Notes on a 64-residue minibinder against an SCP2 sterol-binding domain protein

The target is SCP2 sterol-binding domain-containing protein from Achromobacter, and the sequence shown may be only one domain of it.

Target sequence: MQDDTILGTGLRALAQRWERNGYQLMSRRLEGALGREFRFECAGEPAMSVKLTASTAEISPADPAQPAYATIAMGAADWKQVFSGKWSVMTVVLGGRSNFPKHERRYIMQLSMLMQALLLLEA

Starting binder sequence: SSIKKKIKKFVREFISWIKRFLKDDDDDDDDDDRKDFYRLLPDFVSILTRQARKKSRKSSRSRR

The structures, and the binding changes reported here, are a computational model's predictions; nothing was measured.

Step 1 put four mutations into the starting design: lysine in place of Phe21, asparagine in place of Asp30, leucine in place of Ile47 and arginine in place of Lys55. Predicted binding was weaker, so the starting design stayed as the template. Phe21, late in the binder's first helix, had lain against the target's Met90, Leu94, Phe100, Arg105 and Met109. On the second helix, Asp30 had formed a salt bridge with the target's Arg105, Ile47 had sat on Gln24 and Leu25, and Lys55 had paired with Glu122. The model could not place the variant with confidence, so its new contacts are unknown. Lysine's positive charge close to Arg105 may have hurt, but four changes came together and none can be blamed alone.

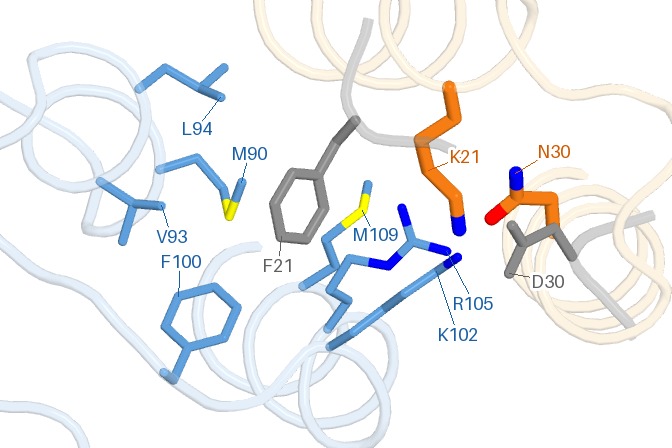
Lysine in place of Phe21 and asparagine in place of Asp30, laid onto the earlier design's pose, near the target's Met90, Leu94, Phe100 and Arg105; old side chains are gray, new ones orange and target residues blue. Only one of the repeated predictions is pictured each time, with dashes for its possible hydrogen bonds; the discussion ignores those that don't recur across predictions.

Step 2 paired aspartate in place of Phe21 with phenylalanine in place of Leu40. The double mutant was inferior by the score, and the template did not change. Phe21 had the mostly hydrophobic surroundings described above, while Leu40, in the middle of the second helix, had rested on the target's Met113. Again no reliable placement came out. A charged aspartate is probably a poor substitute for an aromatic ring among methionines, a leucine and a phenylalanine, though this pair cannot separate that effect from the change at position 40.

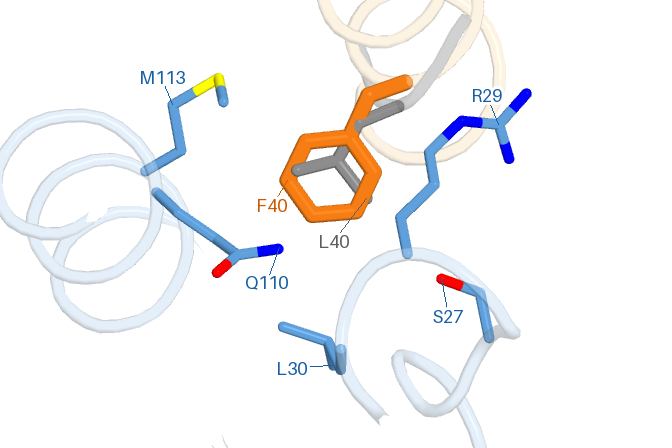
Phenylalanine in place of Leu40, near the target's Leu30, Gln110 and Met113.

Step 3 tested phenylalanine in place of Leu40 by itself. This mutation was computed to be unfavorable, so the starting design was kept. Here the model did give a clear picture: Phe40 still sat on the target's Met113, just as Leu40 had. Elsewhere, the binder's Phe21 picked up Val93 and its Phe14 let go of Ser88. The contact at position 40 survived, so contacts alone don't explain the loss; the larger ring may simply fit less well in the space leucine had filled.

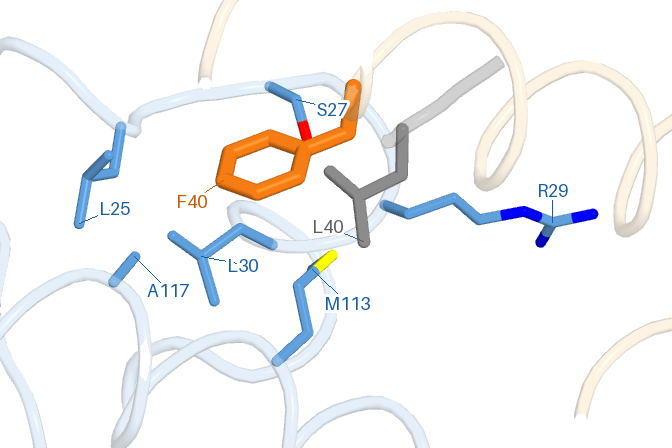
Phenylalanine in place of Leu40 as a single change, near the target's Leu30, Met113 and Ala117.

Step 4 changed four positions: tyrosine in place of Lys6, glutamate in place of Lys9, methionine in place of Phe10 and asparagine in place of Asp30. Predicted binding was much weaker, and the template stood. Three of these residues lie in the first half of helix 1. Lys6 had packed against the target's Leu120, Phe10 had covered Gln116 and Leu120, and Lys9 had made only slight contact with Lys86. Asp30 had held its salt bridge with Arg105. No dependable pose was found for the variant. Losing Phe10's broad aromatic face is one plausible contributor, but the four effects cannot be untangled.

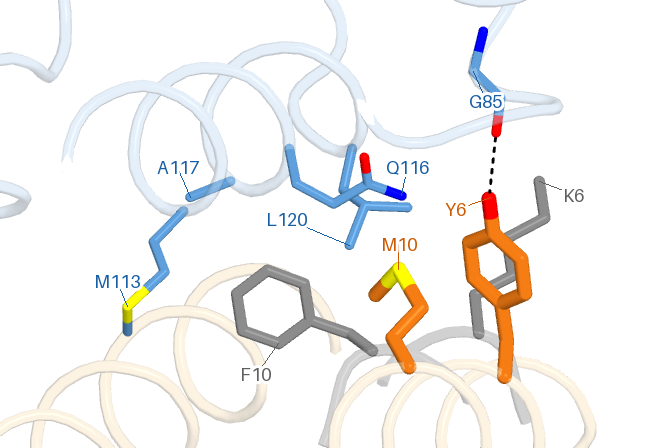
Methionine in place of Phe10 and tyrosine in place of Lys6, near the target's Gln116, Ala117 and Leu120.

Step 5 combined valine in place of Ile18, aspartate in place of Phe21, histidine in place of Leu40 and valine in place of Leu48. The set was far inferior by the score and was not carried forward. All four original residues were hydrophobic and touched the target: Ile18 on Met109, Phe21 on its patch around Met90 and Leu94, Leu40 on Met113, and Leu48 on Leu120 and Leu121. The variant's pose was too uncertain to read. The likeliest general reason is that the interface lost hydrophobic bulk and gained polar groups at several points at once, with no way to rank the four.

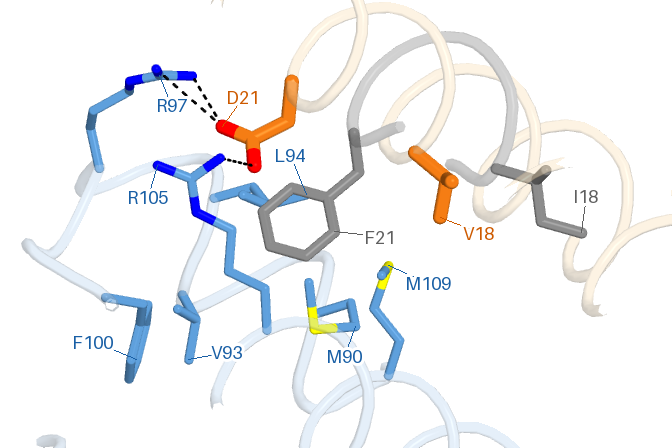
Aspartate in place of Phe21 and valine in place of Ile18, near the target's Met90, Leu94, Arg105 and Met109.

Step 6 joined glutamate in place of Asp26 to asparagine in place of Leu40. Predicted binding came out weaker, so the template remained the starting design. Asp26 sits in the loop between the helices and had no steady contact with the target, whereas Leu40 had packed on Met113. The new arrangement was not confidently modelled. Polar asparagine is probably a poor partner for a methionine, and Asp26 to glutamate keeps the charge, but the two mutations were not tested apart.

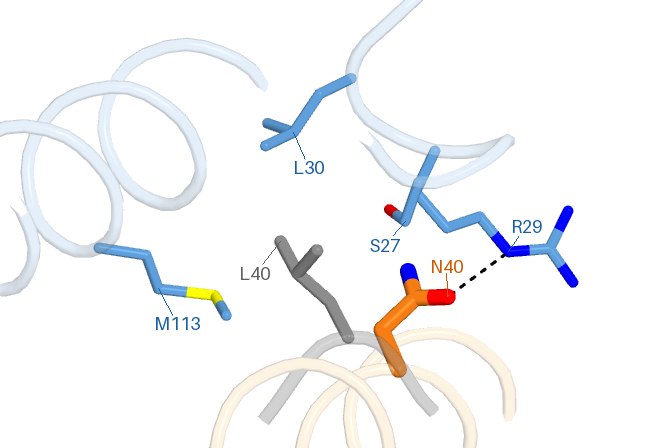
Asparagine in place of Leu40, near the target's Arg29, Leu30 and Met113.

Step 7 was a single mutation, serine in place of Gln51. Its predicted binding was about the same, and the template was left alone. Gln51, near the end of helix 2, had packed on the target's Leu121 and Glu122, and its side chain had hydrogen-bonded to the backbone of Glu122. The shorter serine made only faint contact with those two residues. This suggests that the glutamine's contacts added little to the computed binding.

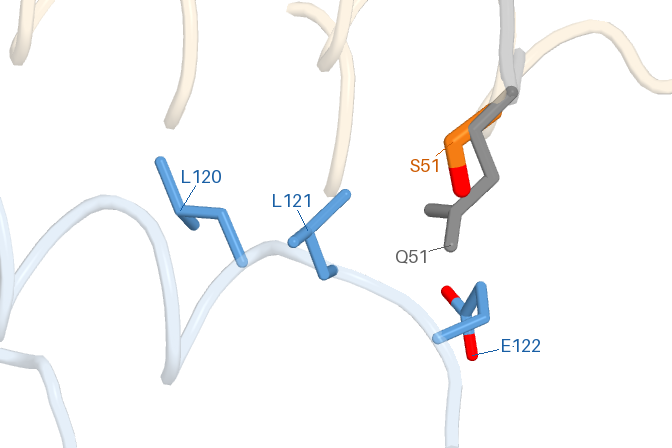
Serine in place of Gln51, near the target's Leu120, Leu121 and Glu122.

Step 8 placed tyrosine in place of Leu22, close to the end of helix 1. Predicted binding was stronger, and this variant became the new template. Leu22 had made no steady contact with the target, while Tyr22 packed against the target's Arg105. An aromatic ring can sit favorably against a positively charged arginine side chain, which may account for the gain.

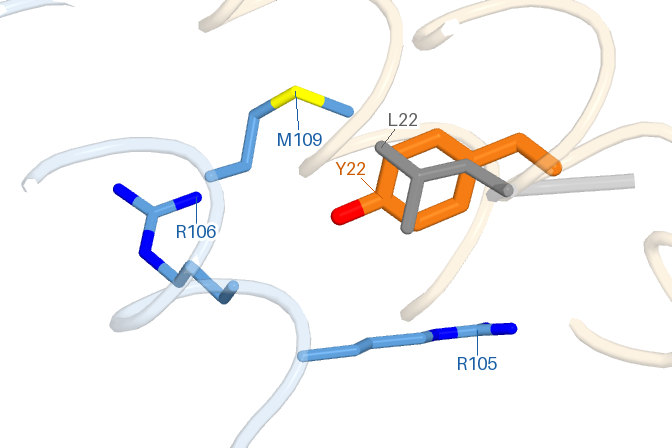
Tyrosine in place of Leu22, near the target's Arg105, Arg106 and Met109.

Step 9 went back to position 51, with isoleucine in place of Gln51 in the Tyr22 template. The change was computed to be unfavorable and was dropped. Ile51 packed on the target's Asn21, Gln24 and Leu121, but the contact and hydrogen bond with Glu122 were gone. Farther away, the binder's Phe14 lost Ser88 and Met90, and Asp36 lost a salt bridge with Arg29 while Asp43 gained one. The missing hydrogen bond is not a sufficient reason, since serine gave up that bond at no predicted cost. A greasy side chain among polar neighbors may be the difference.

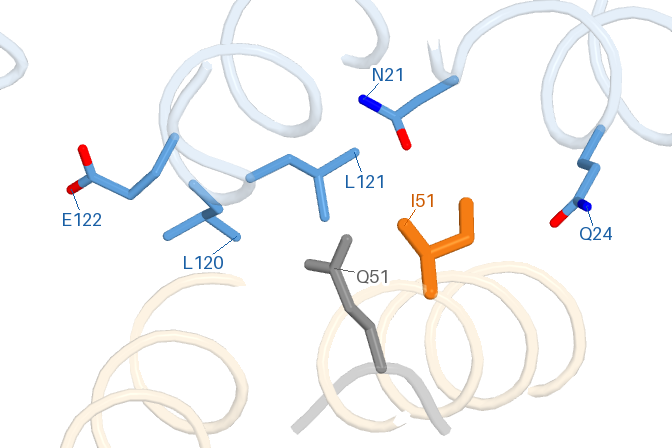
Isoleucine in place of Gln51, near the target's Asn21, Gln24, Leu121 and Glu122.

Step 10 introduced tryptophan in place of Phe14, glutamate in place of Phe21, tryptophan in place of Leu41 and tyrosine in place of Gln51. By the score this was far inferior, and the Tyr22 design stayed as the template. Phe14, midway along helix 1, had packed on the target's Ser88, Met90, Met109, Ser112, Met113 and Gln116. Leu41 had touched Met113, and Phe21 and Gln51 had the roles already described. The model settled on no trustworthy pose. Two bulkier tryptophans and a charge at position 21 could all disturb a packed surface, but their shares are unknown.

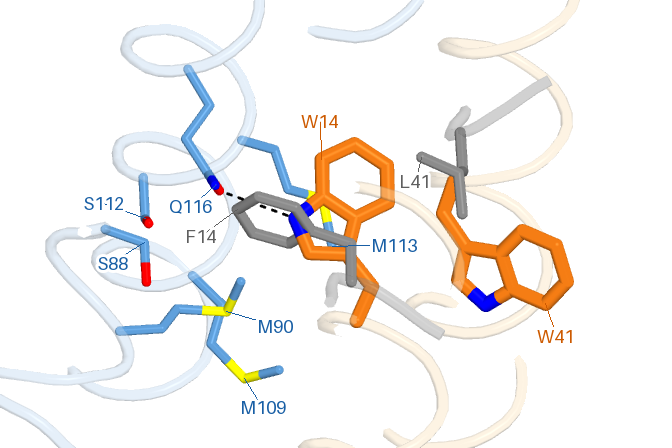
Tryptophan in place of Phe14 and of Leu41, near the target's Met90, Met109, Met113 and Gln116.

Step 11 isolated position 30, with arginine in place of Asp30 at the start of helix 2. Predicted binding was essentially unchanged, and the template was retained. The salt bridge between Asp30 and the target's Arg105 disappeared, and Arg30 only grazed Lys102. The binder's Ile3 also lost its contact with Leu120. Like charges near Lys102 and Arg105 would be expected to cost something, so the contacts do not explain the neutral result; the original salt bridge may simply have counted for little.

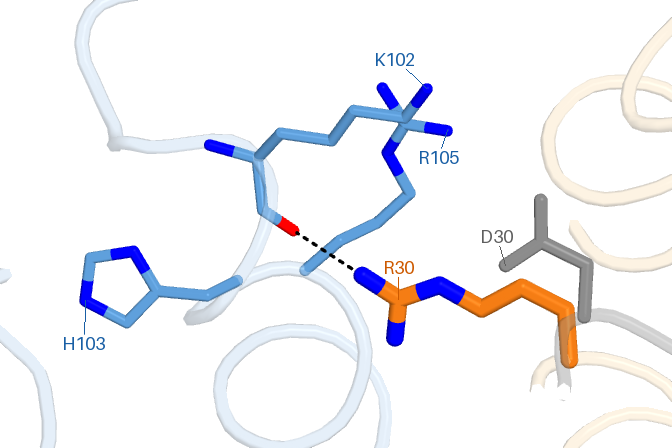
Arginine in place of Asp30, near the target's Lys102, His103 and Arg105.

Step 12 tried glutamine in place of Trp17, in the middle of helix 1. It scored level with the template, which was kept. Trp17 had packed on the target's Met90, Thr91 and Leu94. Gln17 stayed against Met90 and Leu94 and formed hydrogen bonds with Ser88 and Thr91. Ile3 lost Leu120, and the backbone hydrogen bond from Phe21 to Arg105 was lost too. The new hydrogen bonds may have made up for the smaller packing surface.

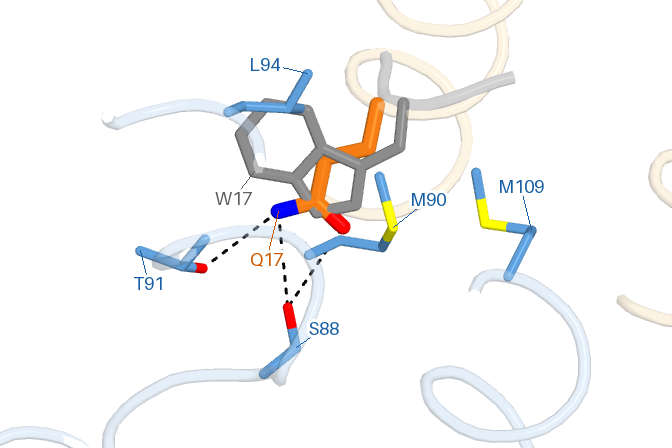
Glutamine in place of Trp17, near the target's Ser88, Met90, Thr91 and Leu94.

Step 13 made two mutations on helix 2, glutamine in place of Asp36 and valine in place of Ile47. Together they were computed to be favorable, and the double mutant became the template. Asp36 had formed salt bridges with the target's Arg29 and Arg106; Gln36 instead packed on Arg29 and hydrogen-bonded through its side chain to that residue's backbone. Val47 kept Gln24 and Leu25 and added Leu121. On helix 1, Glu13 gained hydrogen bonds to Ser88 and Thr91, and Tyr22 reached Met109, while Phe21 lost Phe100 and Met109. Valine's smaller but still hydrophobic side chain seems to suit this spot, though the gain belongs to the pair.

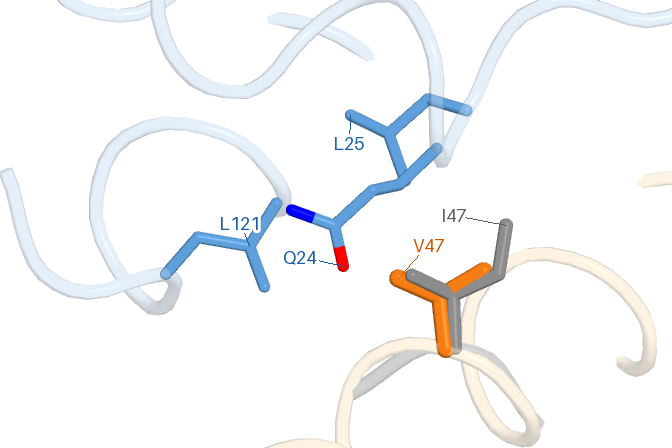
Valine in place of Ile47, near the target's Gln24, Leu25 and Leu121.

Step 14 brought in histidine in place of Trp17, leucine in place of Phe21, alanine in place of Asp33 and asparagine in place of Phe37. Predicted binding was stronger again, and all four were carried forward. His17 hydrogen-bonded to the target's Ser88 and Thr91 while packing on Met90, Thr91, Leu94 and Met109. Leu21 touched Met90, Phe100, Arg105 and Met109. Ala33 gave up a salt bridge with Arg106 but still packed on it. Asn37 exchanged much of Phe37's packing for a side-chain hydrogen bond to the backbone of Arg106. Nearby, the binder's Arg20 gained a hydrogen bond to the backbone of Leu94, and Glu13 lost its bonds to Ser88 and Thr91. Histidine's ability to pack and hydrogen-bond at once may have helped, but no single mutation can claim the result.

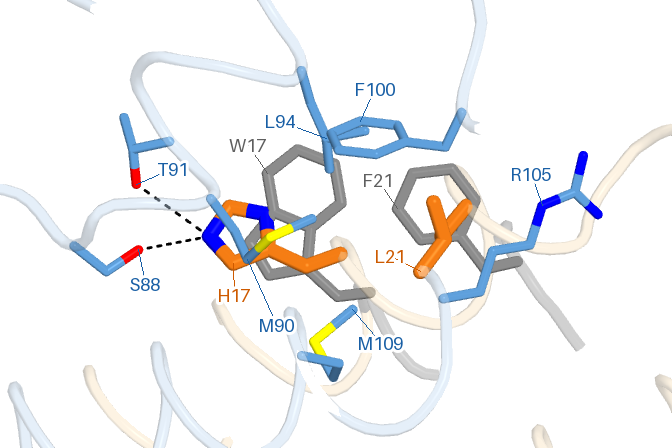
Histidine in place of Trp17 and leucine in place of Phe21, near the target's Ser88, Thr91, Leu94 and Arg105.

Step 15 repeated phenylalanine in place of Leu40, now in the improved template. Once more predicted binding was weaker, and Leu40 was kept. Leu40 had packed on the target's Leu30, Gln110 and Met113, and Phe40 held all three and added Arg29. Other contacts were lost: Lys9's hydrogen bond to the backbone of Lys86, Asp32's salt bridge with Arg106, and Phe44's packing on Leu30. As before, the likely problem is the ring's size, which may push neighbors out of place.

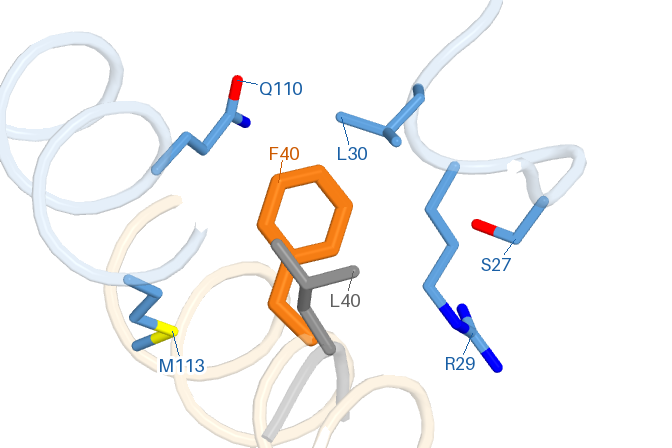
Phenylalanine in place of Leu40 in the later template, near the target's Arg29, Leu30, Gln110 and Met113.

Step 16 swapped in arginine in place of Lys5, near the start of helix 1. The prediction barely moved, and the template was unchanged. Neither residue had a steady contact with the target. Both carry a positive charge, so a neutral result is what simple chemistry would suggest.

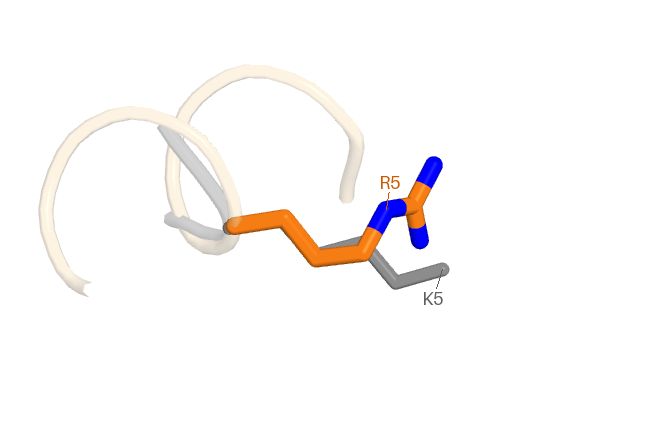
Arginine in place of Lys5, with no target residue close enough to be drawn.

Step 17 combined glutamine in place of Ala33 with isoleucine in place of Leu48. The pair was inferior by the score and was set aside. Gln33 still packed on the target's Arg106, as Ala33 had. Leu48 had covered Leu120 and Leu121; Ile48 kept Leu120, lost Leu121 and touched Ala117. Asp32 also lost its salt bridge with Arg106, and Gln51 lost its hydrogen bond to the backbone of Glu122. Isoleucine's different shape may suit this spot less well, but the change at position 33 could share the blame.

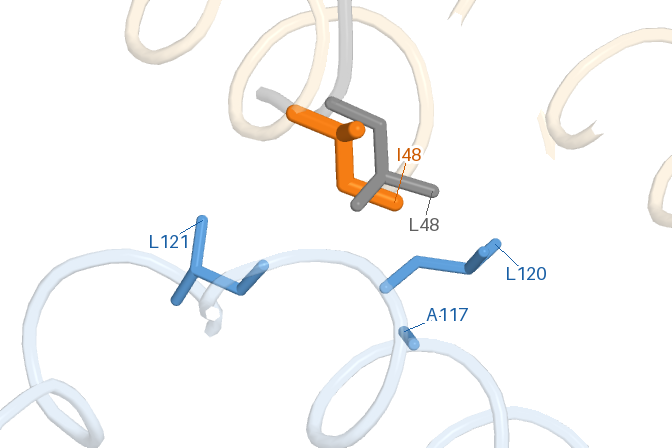
Isoleucine in place of Leu48, near the target's Ala117, Leu120 and Leu121.

Step 18 set leucine in place of His17 and alanine in place of Lys55. Predicted binding dropped sharply, and the template held. Leu17 still packed on the target's Met90, Leu94 and Met109, but the hydrogen bonds to Ser88 and Thr91 were gone. Ala55 made no steady contact, so the salt bridge with Glu122 was lost as well. Phe14 also came away from Ser88 and Met90. Leucine cannot hydrogen-bond through its side chain, a likely part of the cost, with the missing charge at position 55 as the other candidate.

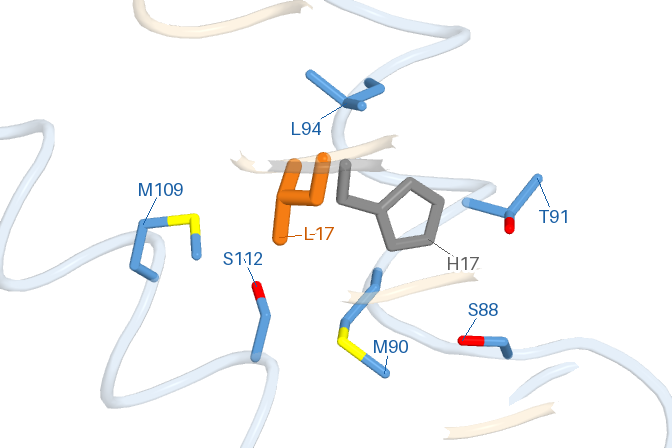
Leucine in place of His17, near the target's Ser88, Met90, Thr91 and Met109.

Step 19 altered four positions: tyrosine in place of Lys6, histidine in place of Arg20, tryptophan in place of Asp43 and methionine in place of Phe44. The combination was computed to be unfavorable, and the template was not replaced. Tyr6 stayed on the target's Leu120. His20 kept Leu94 but lost the hydrogen bond to its backbone. Asp43 had hydrogen-bonded to Ser27 and paired with Arg29; Trp43 packed on Ser27 and bonded to the backbone of Leu25 instead. Met44 held Leu30, Met113 and Leu114 but lost Leu25 and Ala117. Removing a negative charge that faced Arg29 is a reasonable suspect, though not an isolated one.

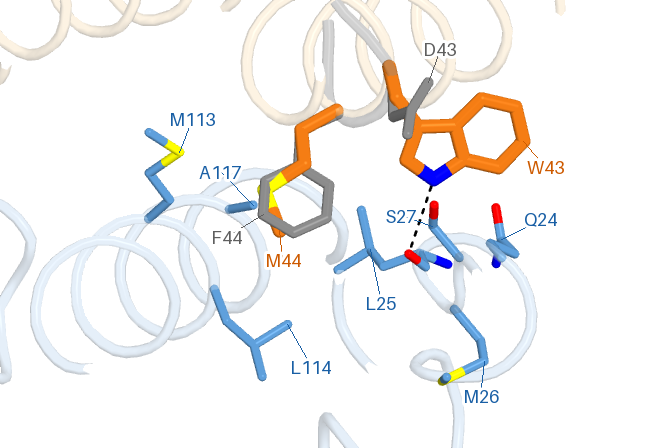
Methionine in place of Phe44 and tryptophan in place of Asp43, near the target's Leu25, Ser27, Met113 and Ala117.

The best design overall was the one from step 14, with predicted binding far stronger than the start. It carries His17, Leu21, Tyr22, Ala33, Gln36, Asn37 and Val47.

Final binder sequence: SSIKKKIKKFVREFISHIKRLYKDDDDDDDDDARKQNYRLLPDFVSVLTRQARKKSRKSSRSRR

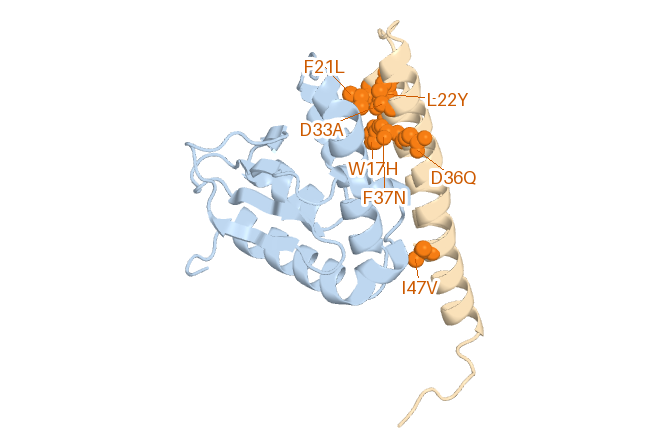
The whole final complex, with the target in pale blue, the binder in pale orange and the side chains that differ from the start as orange spheres.

So what does this target want from a binder? The predictions favor two helices that lay a hydrophobic surface over the target's Met90, Met109, Met113 and Leu120. On helix 1 that means Phe10, Phe14, Ile18 and a hydrophobic residue at 21, where every variant with a charged side chain did worse, always alongside other changes. On helix 2 it means Leu40, Phe44, Val47 and Leu48. Leu40 has the firmest evidence: phenylalanine there was unfavorable by itself in two templates.

Position 17 faces a mixed patch, so a side chain that packs and also hydrogen-bonds to Ser88 and Thr91 looks best. Histidine was part of a gain, glutamine alone matched tryptophan, and leucine was part of a large loss. Tyrosine at 22, against Arg105, is the one gain credited to a single mutation.

Charge needs more care. The target offers Arg29, Arg105 and Arg106 to acids, and Glu122 to a base such as Lys55. Yet Asp30 could become arginine at no predicted cost, and Asp33 and Asp36 were both replaced within improved combinations, so not every salt bridge seems to matter. Asp43 and Lys55 are sensible to keep, though they were changed only alongside other residues. At position 51, serine was tolerated and isoleucine was not, so the predictions favor keeping that end polar.

In short, the things to avoid are charge at 21, extra bulk at 40 and a greasy side chain at 51. Whether any of these designs truly binds remains unknown.